The target is a DUF5615 domain-containing protein.

Target sequence: MKFLLDANLSPETADFLRRLFFDAKSLIEMGLGGLDDEEVIRLARKEGRAVITFDLDFGEIFYFSDPRQRGGAIVLRLEDQRVENVNAVLEAFLDRWKSKKNLKTLGRKLIILEQDRFRIIS

Starting nanobody, numbered sequentially along the chain: QVQLVETGGGLVQAGGSLRLSCATSGFIFSINAMGWYRQAPGKERELVASIMTGGSSNYADSVKGRFTISRDNAKNTISLEMNSLKPDDTAVYYCNILGYGGKPSDNWGQGTQVTVSS

Folding the sequences together gives this model.
Amino acid sequence: MKFLLDANLSPETADFLRRLFFDAKSLIEMGLGGLDDEEVIRLARKEGRAVITFDLDFGEIFYFSDPRQRGGAIVLRLEDQRVENVNAVLEAFLDRWKSKKNLKTLGRKLIILEQDRFRIIS
Amino acid sequence: QVQLVETGGGLVQAGGSLRLSCATSGFIFSINAMGWYRQAPGKERELVASIMTGGSSNYADSVKGRFTISRDNAKNTISLEMNSLKPDDTAVYYCNILGYGGKPSDNWGQGTQVTVSS
Repeated sequence: MKFLLDANLSPETADFLRRLFFDAKSLIEMGLGGLDDEEVIRLARKEGRAVITFDLDFGEIFYFSDPRQRGGAIVLRLEDQRVENVNAVLEAFLDRWKSKKNLKTLGRKLIILEQDRFRIIS
Repeated sequence: QVQLVETGGGLVQAGGSLRLSCATSGFIFSINAMGWYRQAPGKERELVASIMTGGSSNYADSVKGRFTISRDNAKNTISLEMNSLKPDDTAVYYCNILGYGGKPSDNWGQGTQVTVSS
């Protein structure tokens, strides 16, 4: 499963996901924090990456912009946005998802991820 | 303080198997993702397997299909079952917390030596 982290997430989150052996890239680590939404969408699609972001509007645009090949998105809706909490919430979600479902399906879903629950927009 | 005690290493012929164990204390085990690392002579310590709090496991490509990480939250232990061992697996093996806000803890155990002969 491959991820692209939007510029509003810390590069330390990409580092953490890589320690879980996910293929994760951060726009900040790449020096691409200034890309506009269209450029980020093109990059994520070119590399086959699901996007992780705090921005619901961006996540929805990415997911819905190509109805024939929907891109996967995880939109974080958290009051506590410290890196430690973000990483713990992502770990718990990915753990639950991997344990009960094929991770390949995640790459084509829009997920709204909150502190203690998630919703799948299908 | 985090304490980590690795056991189960030894000398084994290529193709053989070993099971490593890591006893942990000094932190809340059940809410932490854990990993097995190894360090061969002259190389950097590398993560080879990780296990999430709910038990999902993940592996480096070099060990996938051969190694199995598991955890026992009741005993505060993690284990590494190593099968089809190769001489390239020779290293000191360590366990540690993965760390949510950064790097693994600075409190490494002594490790356990695994030596795979051809």

All structures and binding outcomes here are computational predictions, and none has been measured.

## Mutant 1: M52->L

M52->L, in the binder's CDR2, caused a large fall in predicted affinity. Methionine had nestled against target L20, F22, E91, L94 and D95, whereas the mutant could not be placed reliably. Leucine is also hydrophobic, but its shorter, branched side chain may have been unable to fill the same space.

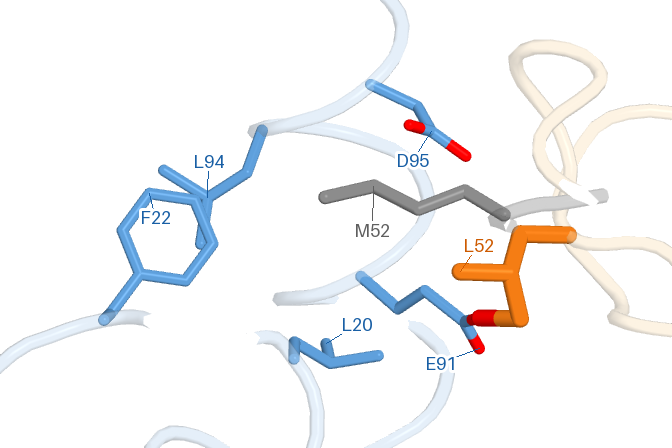
M52->L beside target L20, F22, E91, L94 and D95, with the old side chain gray, the new one orange and target residues blue. These views use one predicted model apiece and draw its polar contacts as dashes; the text follows the consensus of the predictions, so the two can differ.

## Mutant 2: G101->H

With G101->H in CDR3, predicted affinity fell sharply. The glycine had only grazed target E12 and E84, and no dependable binding arrangement emerged with histidine. The ring may have crowded the interface, or the loop may have needed glycine's backbone freedom.

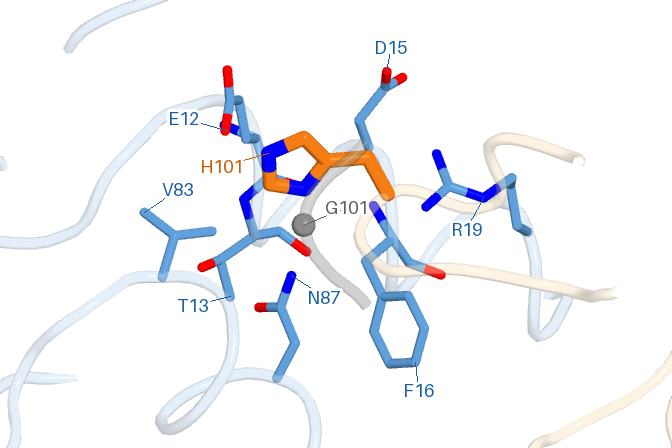
G101->H overlaid on the earlier pose, near target E12, F16, R19 and N87.

## Mutant 3: G54->R

Predicted affinity fell with G54->R in CDR2. The glycine backbone had hydrogen-bonded to target D95. Arginine could in principle pair with that acid, but the mutant's placement was uncertain, perhaps because a large side chain disturbed the turn presenting the backbone.

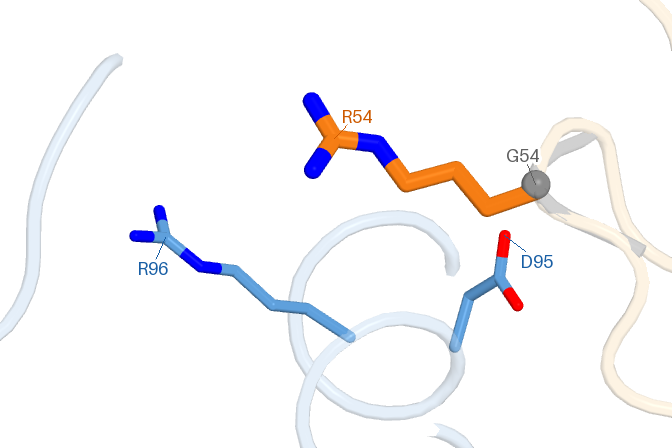
G54->R overlaid on the earlier pose, near target D95 and R96.

## Mutant 4: G102->D

The CDR3 substitution G102->D brought a steep fall in predicted affinity. Glycine had made a backbone hydrogen bond to target R19, and the mutant gave no trustworthy complex. Although aspartate complements arginine's charge, there may have been no room for it so close to the target.

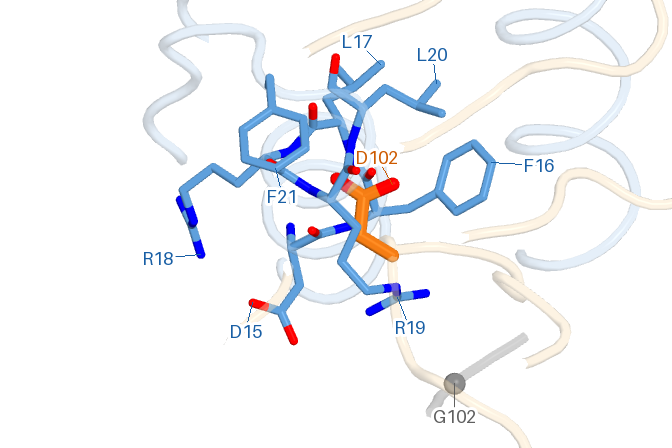
G102->D overlaid on the earlier pose, near target D15, F16, R18 and R19.

## Mutant 5: G55->M

For G55->M in CDR2, predicted affinity fell a long way. Glycine had merely brushed target D95, and methionine left the binding mode unresolved. So slight a contact explains little, which suggests that the glycine mattered for the loop's shape.

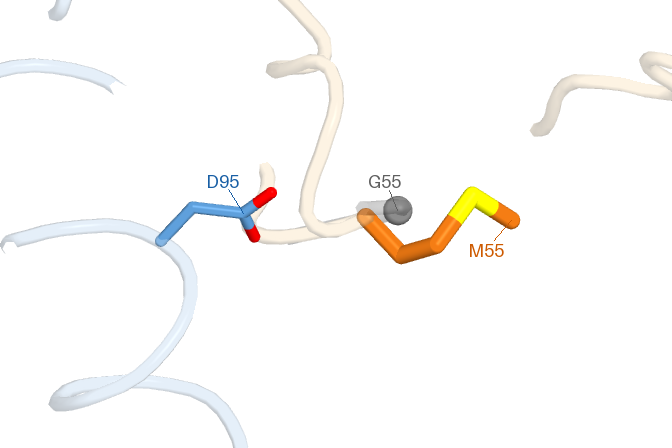
G55->M overlaid on the earlier pose, near target D95.

## Mutant 6: Y100->F

Y100->F in CDR3 made predicted affinity fall heavily. Tyrosine had rested against target F16, E84, N87, A88 and E91, with a backbone hydrogen bond to N87. Phenylalanine lacks only the hydroxyl, yet yielded no reliable complex. That polar tip may have suited the acidic surroundings.

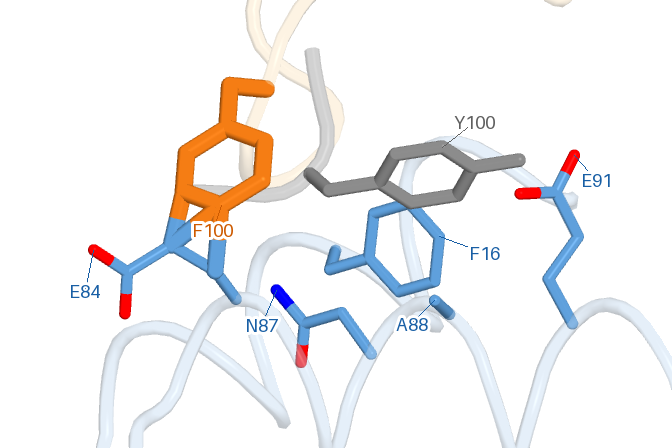
Y100->F beside target F16, E84, N87, A88 and E91.

## Mutant 7: I28->T

With I28->T in CDR1, predicted affinity rose, and this mutant replaced the starting design as the current lead. Neither isoleucine nor threonine touched the target consistently, so contacts do not explain the gain.

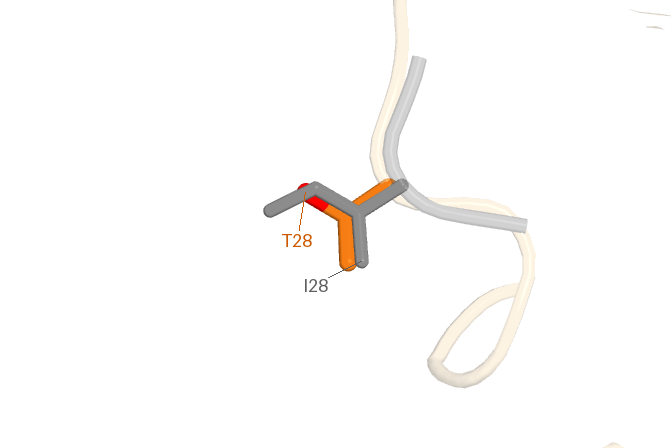
I28->T, with no target residue close enough to be drawn.

## Mutant 8: S57->E/N58->E/L98->E

Predicted affinity fell steeply with S57->E/N58->E/L98->E, spanning CDR2 and CDR3. In the current lead, the binder's S57 and L98 backbones hydrogen-bonded to target K98 and R19, respectively. Binder N58 lay against target L20 and F21, bonding to the L20 backbone and to K98.

The mutant had no credible placement. Three added acids may have been costly beside a partly hydrophobic surface, despite the nearby positive charges, but their individual effects could not be separated.

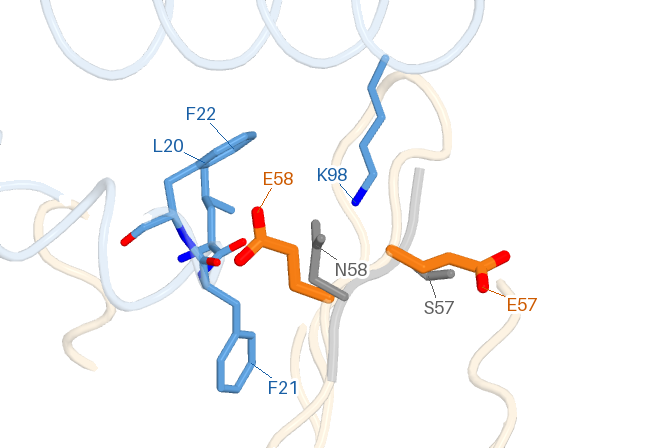
S57->E/N58->E overlaid on the earlier pose, near target L20, F21, F22 and K98.

## Mutant 9: S57->Q/Y59->M/Y100->R

The combination S57->Q/Y59->M/Y100->R produced a large fall in predicted affinity. Binder S57 had bonded to target K98 through its backbone, and Y59 had skimmed target F21. Y100 had covered the patch around target F16 and hydrogen-bonded to N87 and E91. No convincing complex formed in the model. Losing tyrosine was a plausible cause, given mutant 6, though the other substitutions may have contributed.

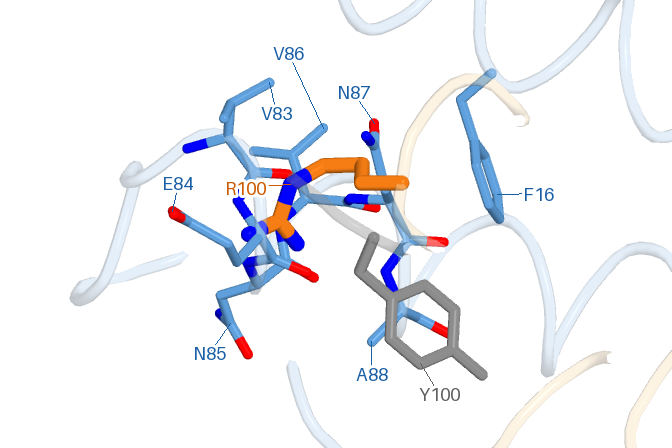
Y100->R overlaid on the earlier pose, near target F16, E84, N87 and A88.

## Mutant 10: N58->L

On its own, N58->L in CDR2 made predicted affinity fall sharply. Asparagine had combined packing against target L20 and F21 with hydrogen bonds to K98 and the L20 backbone. Leucine's side chain cannot make those bonds, and the mutant's position on the target was uncertain. In this sequence background, extra hydrophobicity apparently did not compensate.

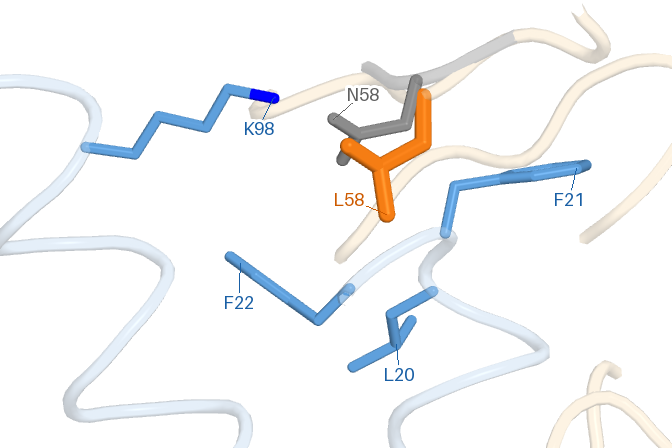
N58->L overlaid on the earlier pose, near target L20, F21, F22 and K98.

## Mutant 11: S50->M

Predicted affinity fell with S50->M in CDR2. Serine had hydrogen-bonded to the backbone of target R19 while touching F21. Methionine packed against L20 and F21 but gave up that bond, and binder S57 lost its backbone bond to target K98. The added packing seemed a poor exchange for two polar links.

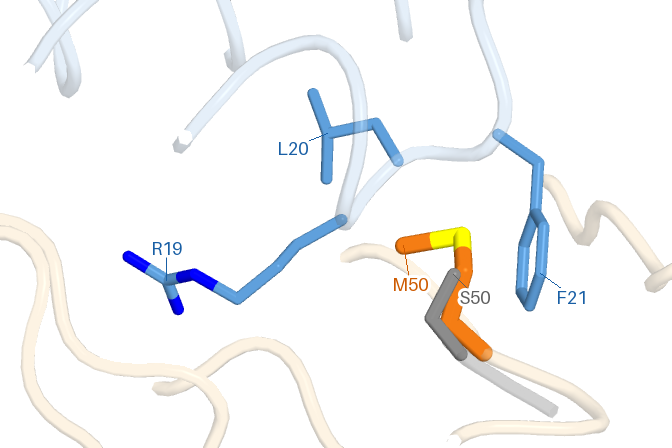
S50->M beside target R19, L20 and F21.

## Mutant 12: A33->Y

A33->Y in CDR1 led to a large fall in predicted affinity. Alanine had made only glancing contact with target L20 and E91, and the tyrosine mutant could not be positioned with confidence. The gap was probably too small for an aromatic ring.

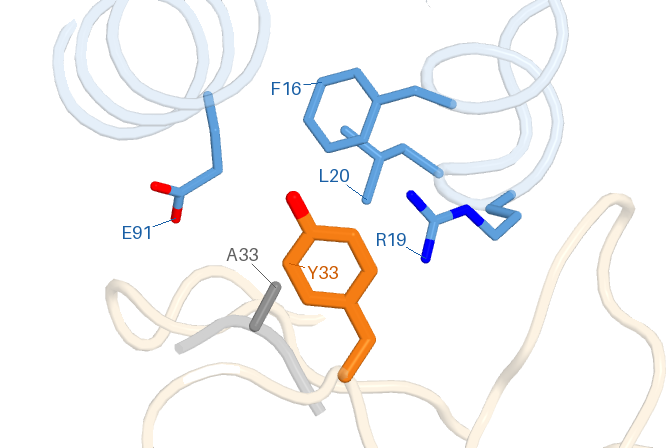
A33->Y beside target F16, R19, L20 and E91.

## Mutant 13: A33->P/N58->L/P104->Q

With A33->P/N58->L/P104->Q, one substitution in each CDR, predicted affinity rose, and all three were carried forward. Proline packed against target F16, which alanine had not. Leucine exchanged asparagine's hydrogen bonds for packing across target L20, F21, F22 and K98. Glutamine lightly touched target R19, where the old proline had made no lasting contact. Meanwhile, binder S56 stopped packing against target K98, and S57 lost its backbone bond to it.

N58->L had lowered predicted affinity alone, so its effect appeared to depend on its companions. No single substitution could be credited.

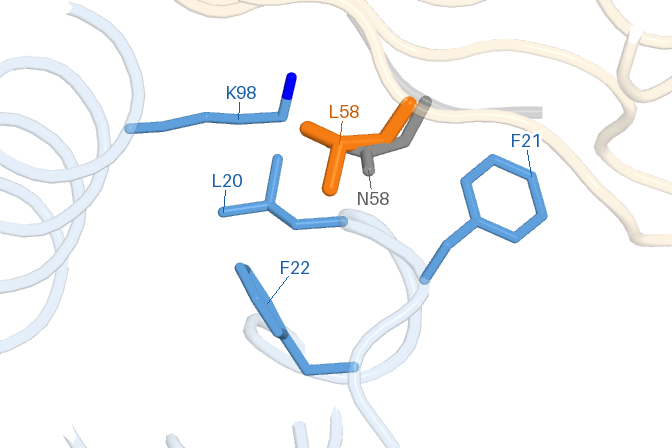
N58->L beside target L20, F21, F22 and K98.

## Mutant 14: G99->T

G99->T in CDR3 made predicted affinity rise, and the mutant became the current lead. Glycine's backbone bond to target R19 gave way to packing against F16 and a hydrogen bond to N87. Threonine carries both a methyl and a hydroxyl, which plausibly suited this meeting of aromatic and polar surfaces.

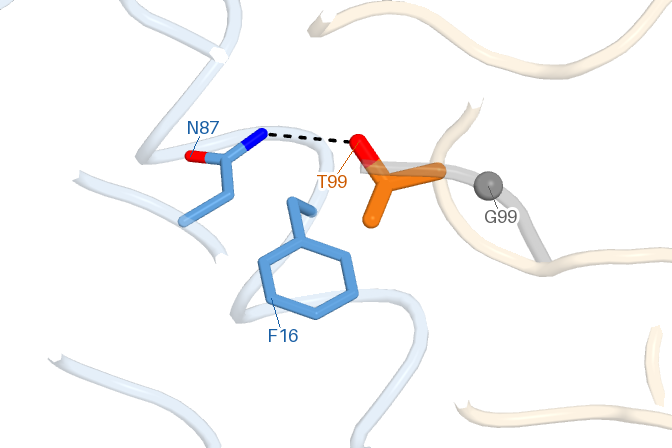
G99->T beside target F16 and N87.

## Mutant 15: P33->K/T99->M/Q104->W

Predicted affinity fell steeply with P33->K/T99->M/Q104->W. In the current lead, P33 lay against target F16 and E91, T99 touched F16 and bonded to N87, and Q104 leaned on R19. The mutant had no reliable binding mode. All three replacements were larger, and methionine removed a hydroxyl, so crowding or a lost bond could have been responsible.

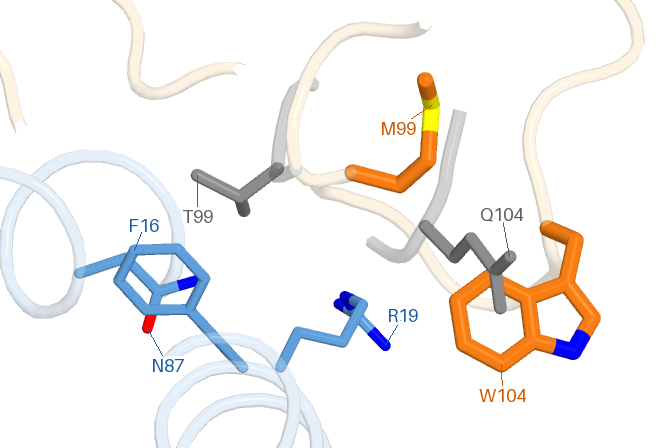
T99->M/Q104->W overlaid on the earlier pose, near target F16, R19 and N87.

## Mutant 16: P33->V/Y59->F

The pair P33->V/Y59->F, in CDR1 and CDR2, brought a fall in predicted affinity. Valine kept proline's contact with target E91 but lost F16, while phenylalanine grazed target F21 just as tyrosine had. Binder S56 gained packing against target D95, but M52 lost contact with L20. Poorer hydrophobic packing was a likely explanation, although neither substitution was tested alone.

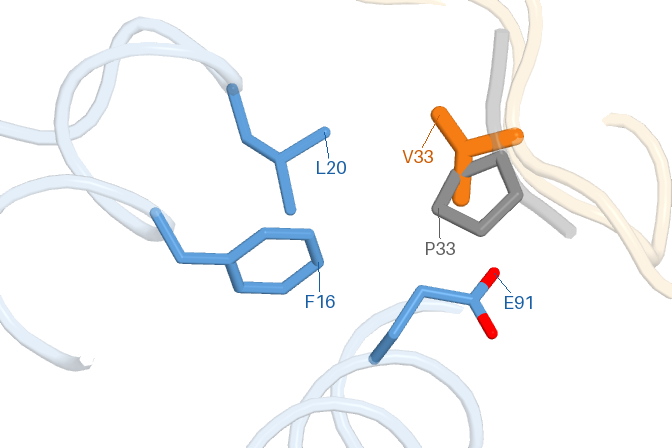
P33->V beside target F16, L20 and E91.

## Mutant 17: I31->T/S57->D

With I31->T/S57->D, in CDR1 and CDR2, predicted affinity rose, and both substitutions were kept. Binder position 31 had no persistent target contact before or after, and aspartate lost serine's faint touch on target K98. The contacts did not account for the gain or show which substitution produced it.

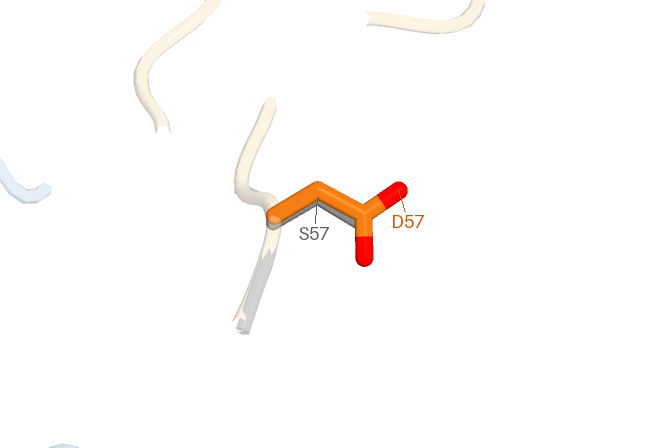
S57->D, with no target residue close enough to be drawn.

## What the predictions favor

Mutant 17 was the best design overall, carrying I28->T/I31->T/A33->P/S57->D/N58->L/G99->T/P104->Q. Its interface was confidently modelled, and its predicted affinity was far above that of the starting nanobody.

Final sequence: QVQLVETGGGLVQAGGSLRLSCATSGFTFSTNPMGWYRQAPGKERELVASIMTGGSDLYADSVKGRFTISRDNAKNTISLEMNSLKPDDTAVYYCNILTYGGKQSDNWGQGTQVTVSS

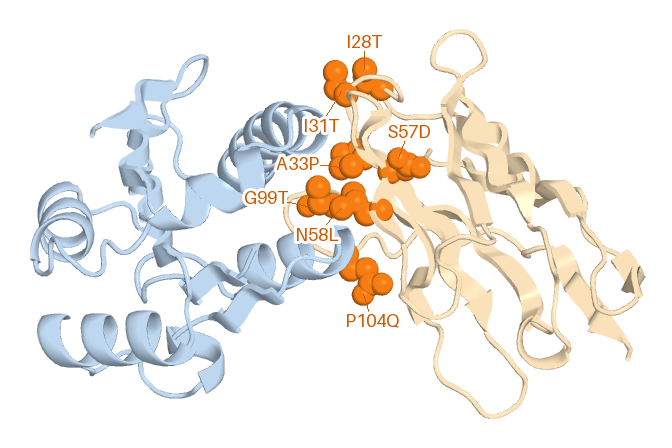
The whole final complex, with the target pale blue, the binder pale orange and side chains that differ from the start as orange spheres.

The predictions favor a binder that covers the target's hydrophobic residues while hydrogen-bonding to their polar neighbors. In CDR2, that means flexible M52 against target L20, F22 and L94, with T53 bonding to target E91, and G54 and S56 to D95. Small, polar S50 bonds to the backbone of target R19, while binder L47, L58 and A60 cover target F21. Leucine at 58 was favorable only in combination.

Around target F16, the predictions favor compact residues at binder positions 33 and 99: proline for packing, and threonine for packing plus a bond to target N87. Binder L98 also touches F16 and bonds to R19 through its backbone, while Q104 and K103 rest against target R19 and E12, respectively. Polar residues at binder positions 28, 31 and 57 accompanied gains without steady contacts.

The changes to avoid are bulk at binder positions 33 and 50, large or charged replacements for glycines 54, 55, 101 and 102, and even the conservative M52->L. Y100 also appears worth keeping, since both mutants that replaced it fell in predicted affinity, although it was not among the final design's steady contacts.